User: The target is TrmO, a tRNA (N6-threonylcarbamoyladenosine(37)-N6)-methyltransferase from Pseudomonadota.

Target sequence: MQEATIRFIGHISTPYITLKDCPHQPQPDAERSLITLDDAYLPALKGIEKLRYLHVLYWFDQSARDVLQRIPPKDPNAGSRGVFALRSPVRPNPIAVSVVELFDVNGNQLTISSLDCLNGTPLVDIKAYVDQLAAHQNPQQRTACPFHSKGTR

Starting minibinder: SEMTAEERAEYLDRLFKEAVEAYKASKDREAIEAVYDYLYAHGLGNAIYQLFFRLLKENGIIQ

Predicted structure:
Amino acid sequence: MQEATIRFIGHISTPYITLKDCPHQPQPDAERSLITLDDAYLPALKGIEKLRYLHVLYWFDQSARDVLQRIPPKDPNAGSRGVFALRSPVRPNPIAVSVVELFDVNGNQLTISSLDCLNGTPLVDIKAYVDQLAAHQNPQQRTACPFHSKGTR
Amino acid sequence: SEMTAEERAEYLDRLFKEAVEAYKASKDREAIEAVYDYLYAHGLGNAIYQLFFRLLKENGIIQ
Repeated sequence: MQEATIRFIGHISTPYITLKDCPHQPQPDAERSLITLDDAYLPALKGIEKLRYLHVLYWFDQSARDVLQRIPPKDPNAGSRGVFALRSPVRPNPIAVSVVELFDVNGNQLTISSLDCLNGTPLVDIKAYVDQLAAHQNPQQRTACPFHSKGTR
Repeated sequence: SEMTAEERAEYLDRLFKEAVEAYKASKDREAIEAVYDYLYAHGLGNAIYQLFFRLLKENGIIQ
């Protein structure tokens, strides 16, 4: 089995610290989240202020990585699915991915749409948002808004 | 008619701790997997999952 090392490039700040802080699910009007980038990666932010949307990849550092079976459904006849057909945080590599709006850049800190993760969640990567399906059909829409109804911002 | 945030937090805290104690008593993951099923079936958010993972890690059940 081939393995590699991930270097976290920063962390995400949210208001979610204890169960009392967590809503049932994140709300569209939830408090914005903050990325704090490790200063070593500051040069990688050059030009990011020109972007409206980003892919943010983050790590569920305390997630169950040793789970070899999918989360069983409540009704096994109604919808058993493998974790690769789900967005469940219980998965072999607990990488979460979200599309966010970038609201502000201040030094090593980015103000972004609310993310559903604990305060201090490690940051894996940031990528410029591209809607590959929309870009294939209409190249002028490569950076079009990813949110068509109720978003996670 | 829904639970308040405080009531939900108290219920989930009890649910999580009971699953850990059941695992400690039996070494069977059944109770832990029932919590995963509950969180999934009710559409609970990722931060709530992360808190359960933290509890499991603190108790040596996962790495």

All structures and outcomes here come from prediction rather than measurement.

The first variant carries E6K and A47E. Binder Glu6 forms a salt bridge with target Lys20, while binder Ala47 touches target Tyr16, Cys117 and Leu118 and hydrogen-bonds through its backbone to Asp116. Rate the pair as positive, negative or null for affinity.

Advisor: Negative, by prediction. The variant finds no reliable placement. Charge repulsion near target Lys20 or Asp116 could be responsible.

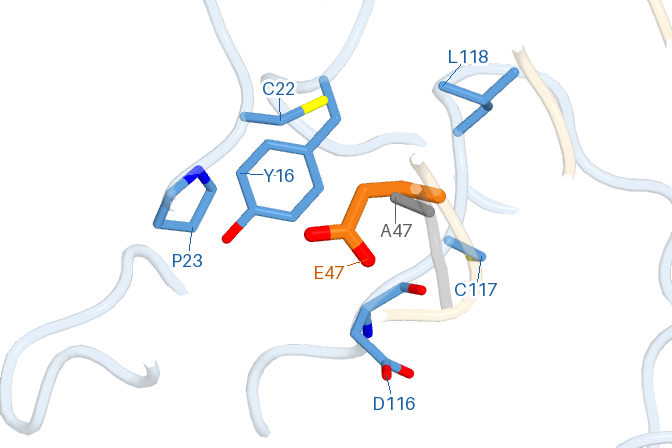
A47E beside target Tyr16, Asp116 and Leu118, with the old side chain gray, the new one orange and target residues blue. These views use one predicted model apiece and draw its polar contacts as dashes; the discussion ignores those that don't recur across predictions.

User: Binder Leu44, in a loop, rests against target His24. Is binding better after L44Y, or not?

Advisor: Better, the prediction says. Tyrosine keeps that contact, and its ring may suit the histidine's flat face. L44Y enters the working design.

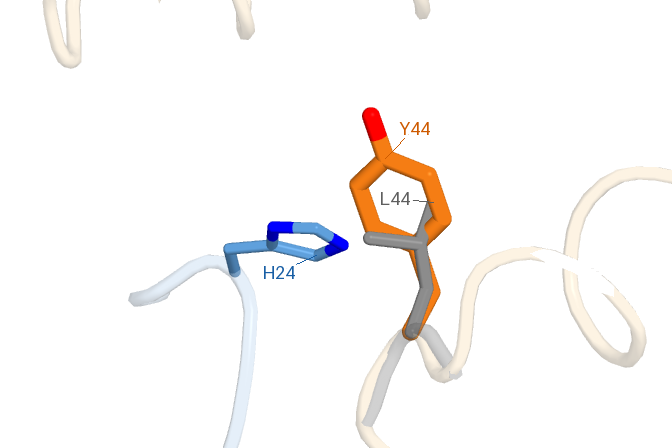
L44Y beside target His24.

User: Binder Tyr40, in helix 2, touches target Pro72 and Pro73. What happens to binding with Y40Q?

Advisor: It is expected to stay level, so Tyr40 remains. Glutamine meets target Arg70 and Pro73 and hydrogen-bonds to the Ile71 backbone, perhaps offsetting the lost ring.

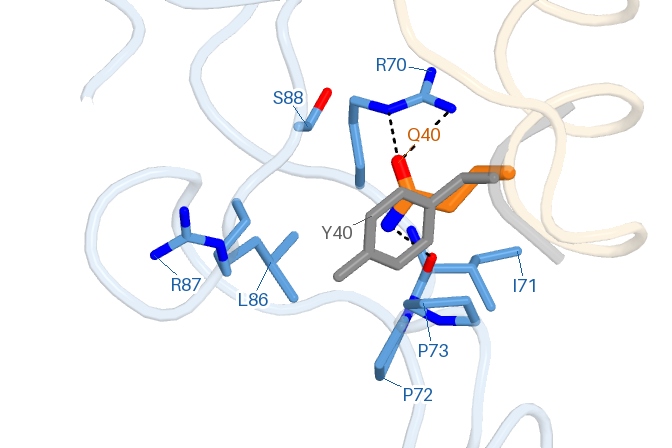
Y40Q near target Arg70, Ile71, Pro72 and Pro73.

User: Binder Ala47, in helix 3, sits against target Tyr16, Cys117 and Leu118. How does A47K rate?

Advisor: Negative for predicted affinity. Lysine reaches target Cys22 and forms a salt bridge with Asp116, but binder Gly45 loses its backbone bond to target His24. Accommodating the charge may cost more than the bridge returns.

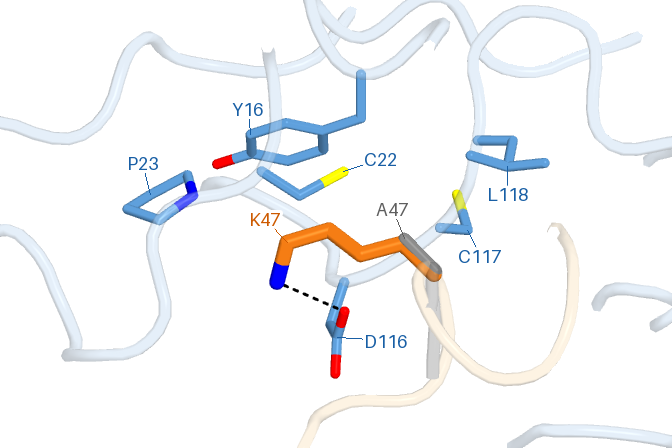
A47K among target Tyr16, Cys22, Asp116 and Leu118.

User: Binder Leu51, in helix 3, contacts target Thr18, Leu19 and Leu118. Does L51F improve binding?

Advisor: No, modelled binding is worse. Phenylalanine keeps the first two contacts but loses target Leu118, suggesting that a rigid ring fits less well than branched leucine.

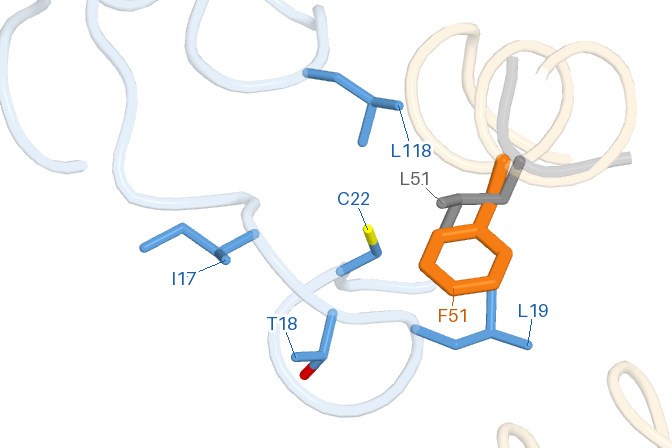
L51F near target Thr18, Leu19 and Leu118.

User: Binder Arg8, in helix 1, bonds to the target Cys22 backbone and lies along Pro23 and His24. Binder Ala47 touches target Tyr16, Cys117 and Leu118. What happens with R8K and A47G?

Advisor: Predicted binding deteriorates sharply. Lysine retains only target His24, and glycine only the backbone bond to target Asp116. Binder His42 also loses its bond to target His24. Both substitutions shed contacts, so either could be responsible.

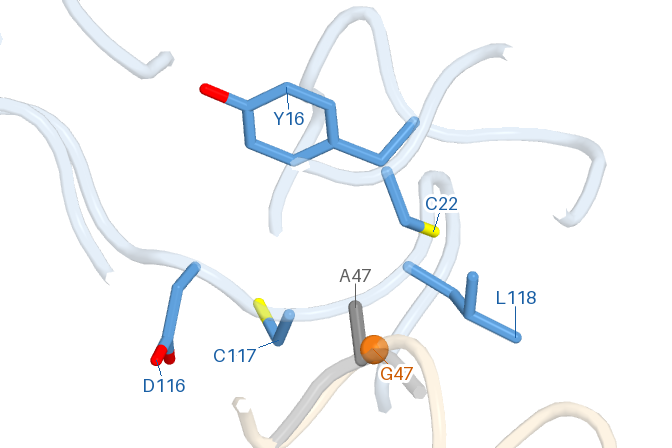
A47G beside target Tyr16, Asp116, Cys117 and Leu118.

User: Binder Leu12, in helix 1, touches target Leu19, as does binder Leu51, which also meets target Thr18 and Leu118. Rate L12A with L51E.

Advisor: Strongly negative, as computed, with no dependable bound arrangement. Shrinking one leucine and charging the other plausibly dismantles the hydrophobic cluster around target Leu19.

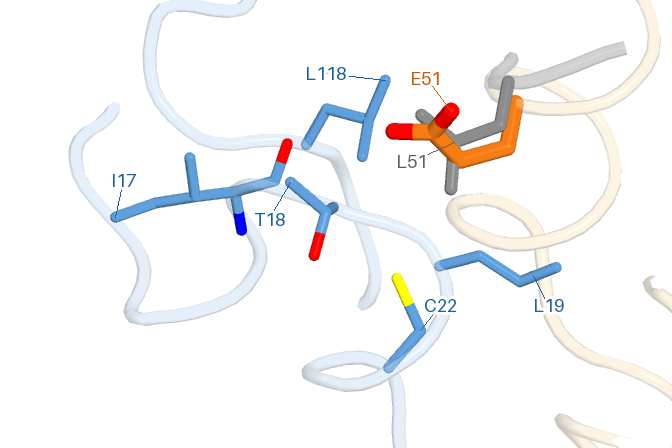
L51E near target Thr18, Leu19 and Leu118.

User: Binder Arg8 engages target Cys22, Pro23 and His24, and the binder's loop residue Gly45 shares a backbone bond with that histidine. Is binding better after R8Y and G45D?

Advisor: No, it is predicted to be far worse. Tyrosine keeps only target His24, while aspartate loses the backbone bond and just grazes target Pro23 and Asp116. The loop may need glycine's flexibility, though the two effects cannot be separated.

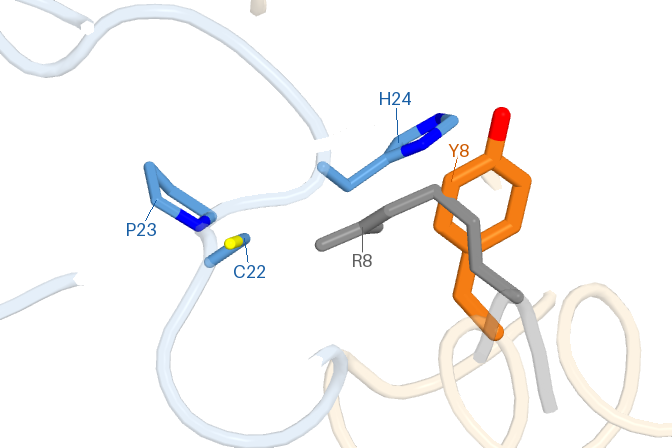
R8Y beside target Cys22, Pro23 and His24.

User: Neither binder Ala5, in helix 1, nor Asp28, in a loop, has a steady target contact. What happens with A5R and D28S?

Advisor: Binding is expected to improve, and both join the working design. Arginine lies along target Lys20, Cys22 and Pro23 and bonds to the Asp21 backbone. Binder Arg54 gains contact with target Gln62, while serine has no steady partner. Arginine's reach is a plausible explanation, but neither substitution is tested alone.

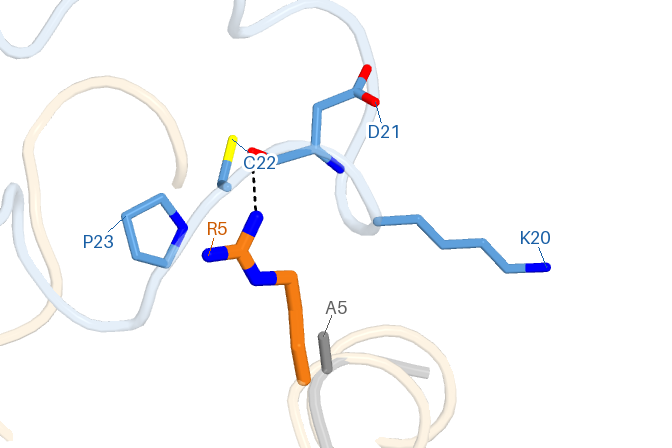
A5R near target Lys20, Asp21, Cys22 and Pro23.

User: Binder Ile48, in helix 3, nestles against target Leu19 and Cys22. Is I48T positive, negative or null?

Advisor: Negative, in the prediction. Threonine only brushes those residues, and binder Gly43 loses its bond to target Gln25. A smaller, polar side chain probably underfills this hydrophobic spot.

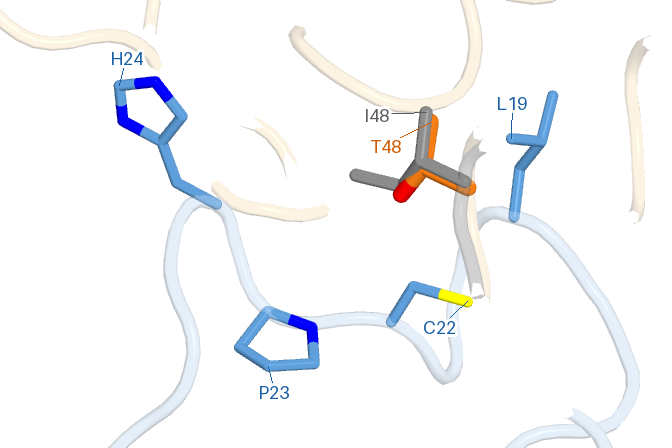
I48T beside target Leu19, Cys22 and Pro23.

User: Binder Leu12 leans on target Leu19. Is binding better with L12M?

Advisor: No, computed binding is worse. Methionine still touches target Leu19. Elsewhere, binder Tyr40 gains target Ser88 and binder Arg54 loses target Gln62, but these shifts offer no clear explanation.

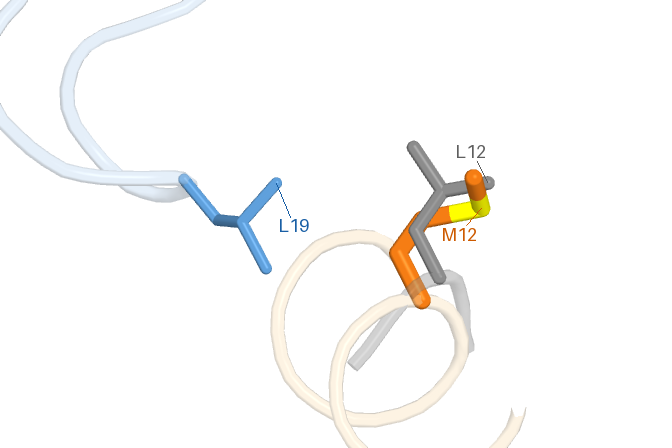
L12M beside target Leu19.

User: Binder Tyr44 touches target His24, and binder Arg54, in helix 3, touches target Gln62. What happens with Y44K and R54P?

Advisor: Predicted binding falls steeply, and no trustworthy placement emerges. Proline may disrupt the helix, and lysine removes the ring beside target His24. Either could contribute.

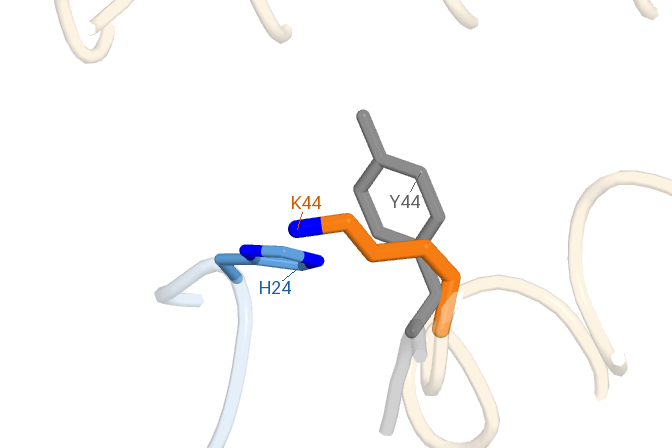
Y44K near target His24, with the variant laid onto the earlier design's pose.

User: In helix 3, binder Gln50 contacts target Phe60 and Cys117 and bonds to Thr121 and the Leu118 backbone. Binder Phe53 covers target Gln62, Ser63, Pro89 and Val90. Rate Q50V with F53L.

Advisor: Negative for expected affinity. Valine touches target Phe60 and Leu118 without the hydrogen bonds, and leucine loses target Pro89. These losses seem to outweigh a new salt bridge from binder Glu33 to target Arg70.

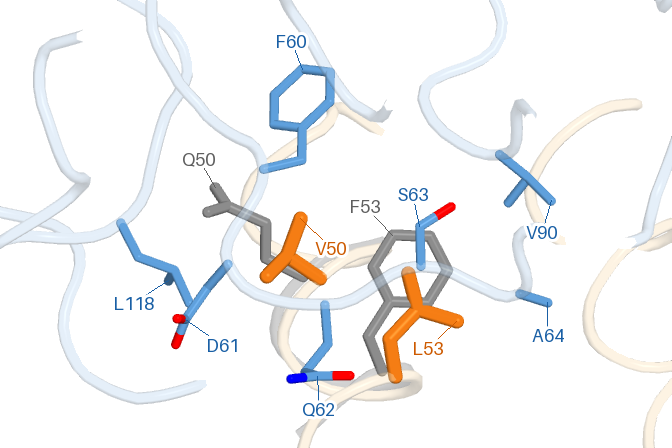
Q50V and F53L near target Phe60, Gln62, Val90 and Leu118.

User: Binder Asp13, in helix 1, only grazes target Leu19. Does D13H make binding better?

Advisor: No, it is modelled as worse. Histidine is just as peripheral, but binder Arg5 loses target Cys22 and Pro23, and binder Ala41 loses target Pro73. The effect may be indirect.

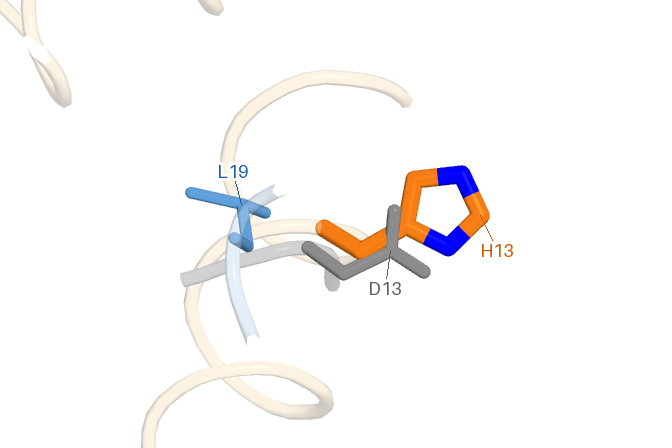
D13H near target Leu19.

User: Binder Tyr40 now touches target Pro73, and binder Tyr49, in helix 3, touches target Pro89 and Val90. What happens with Y40Q and Y49Q?

Advisor: Predicted binding improves, and both enter the working design. Binder Gln40 meets target Arg70 and bonds to the Ile71 and Lys74 backbones. Binder Gln49 bonds to target Arg70, and binder Gln50 trades its backbone partner from target Leu118 to Gln62. Since Y40Q alone is neutral in an earlier design, the gain may come from Y49Q or from a polar network needing both.

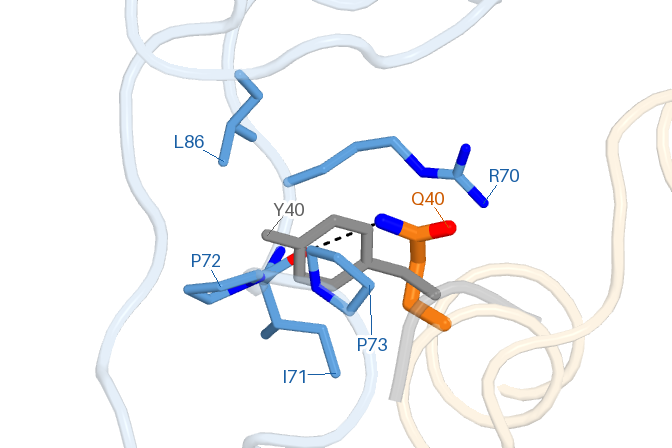
Y40Q beside target Arg70, Ile71 and Pro73.

User: Binder Phe53 now rests on target Gln62, Ser63 and Val90. How does F53E rate?

Advisor: Negative, by computation. Glutamate bonds to target Ser63 and the Ala64 backbone but leaves Val90, and binder Gln40 loses packing against target Arg70 and Ile71. The new bonds apparently cannot replace hydrophobic coverage.

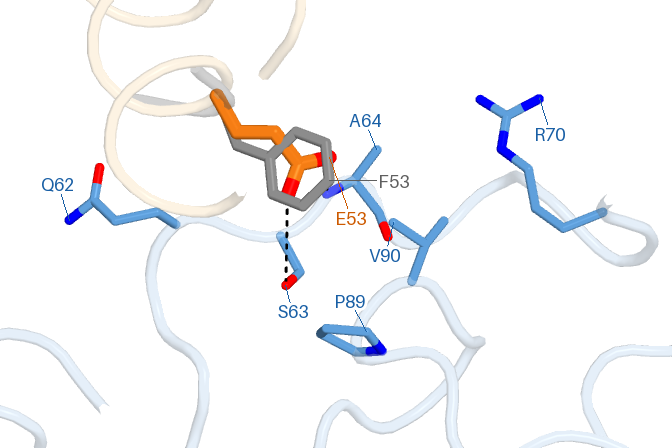
F53E near target Gln62, Ser63, Ala64 and Val90.

User: Binder Tyr44 meets target His24, and binder Phe53 meets target Gln62, Ser63 and Val90. Is binding better after Y44D and F53L?

Advisor: No, the prediction is much worse. Aspartate hydrogen-bonds to target His24 in place of packing, leucine loses target Ser63, and binder Arg8 releases target Cys22 and Pro23. Losing aromatic surface may explain it, though each ring's share is unknown.

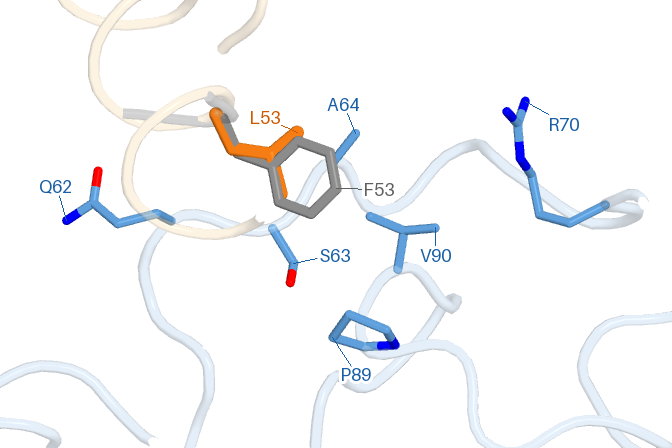
F53L near target Gln62, Ser63 and Val90.

User: Binder Arg5 spans target Lys20 through Pro23, while binder Ala47 touches target Tyr16 and Cys117 and bonds to Asp116. What happens with R5K and A47Y?

Advisor: Binding is predicted to stay about level, so neither is kept. Lysine touches only target Asp21 and Cys22. Tyrosine keeps alanine's contacts, adds target Cys22, Pro26 and Leu118, and bonds to the Pro23 and Gln25 backbones. Gains and losses may cancel, and binder position 47 apparently has room for a large neutral residue.

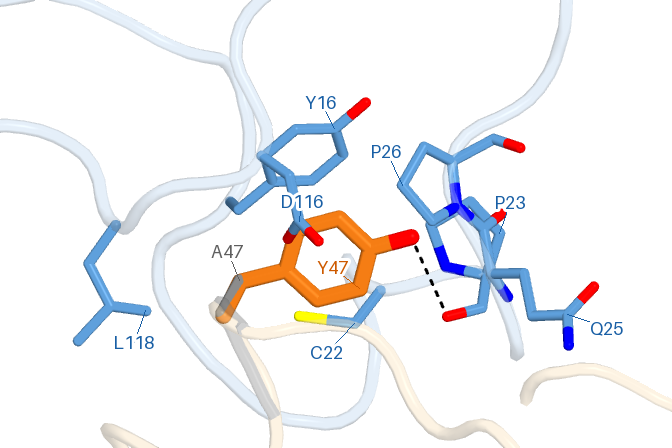
A47Y among target Tyr16, Pro23, Gln25 and Asp116.

User: Which design is best overall?

Advisor: The working design with A5R, D28S, Y40Q, L44Y and Y49Q. Its predicted binding is far better than the starting design's, and its interface is modelled with confidence.

Final sequence: SEMTREERAEYLDRLFKEAVEAYKASKSREAIEAVYDYLQAHGYGNAIQQLFFRLLKENGIIQ

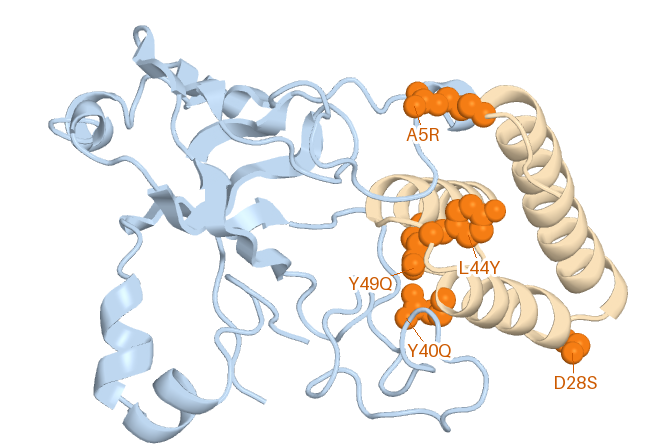
The whole final complex, with the target pale blue, the binder pale orange and side chains that differ from the start as orange spheres.

User: What does this target want from a binder?

Advisor: The predictions favor a hydrophobic cluster around target Leu19, built from binder Leu12, Phe16, Ile48 and Leu51. Shape seems to matter, since even L12M and L51F fare worse. Along target Lys20 through His24, they favor arginines at binder positions 5 and 8, tyrosine at 44 and glycine at 45, although only the tyrosine is tested alone.

Elsewhere, they favor an uncharged side chain at binder position 47, hydrogen-bonding glutamines at 40 and 49 near target Arg70, and binder Gln50 and Phe53 beside target Gln62, with the ring reaching target Val90.

They disfavor charge at binder positions 47 and 53, shrinking the hydrophobic cluster and, less certainly, charge at 44 or proline within helix 3. An added hydrogen bond or salt bridge does not ensure better predicted binding when existing packing or backbone bonds are lost.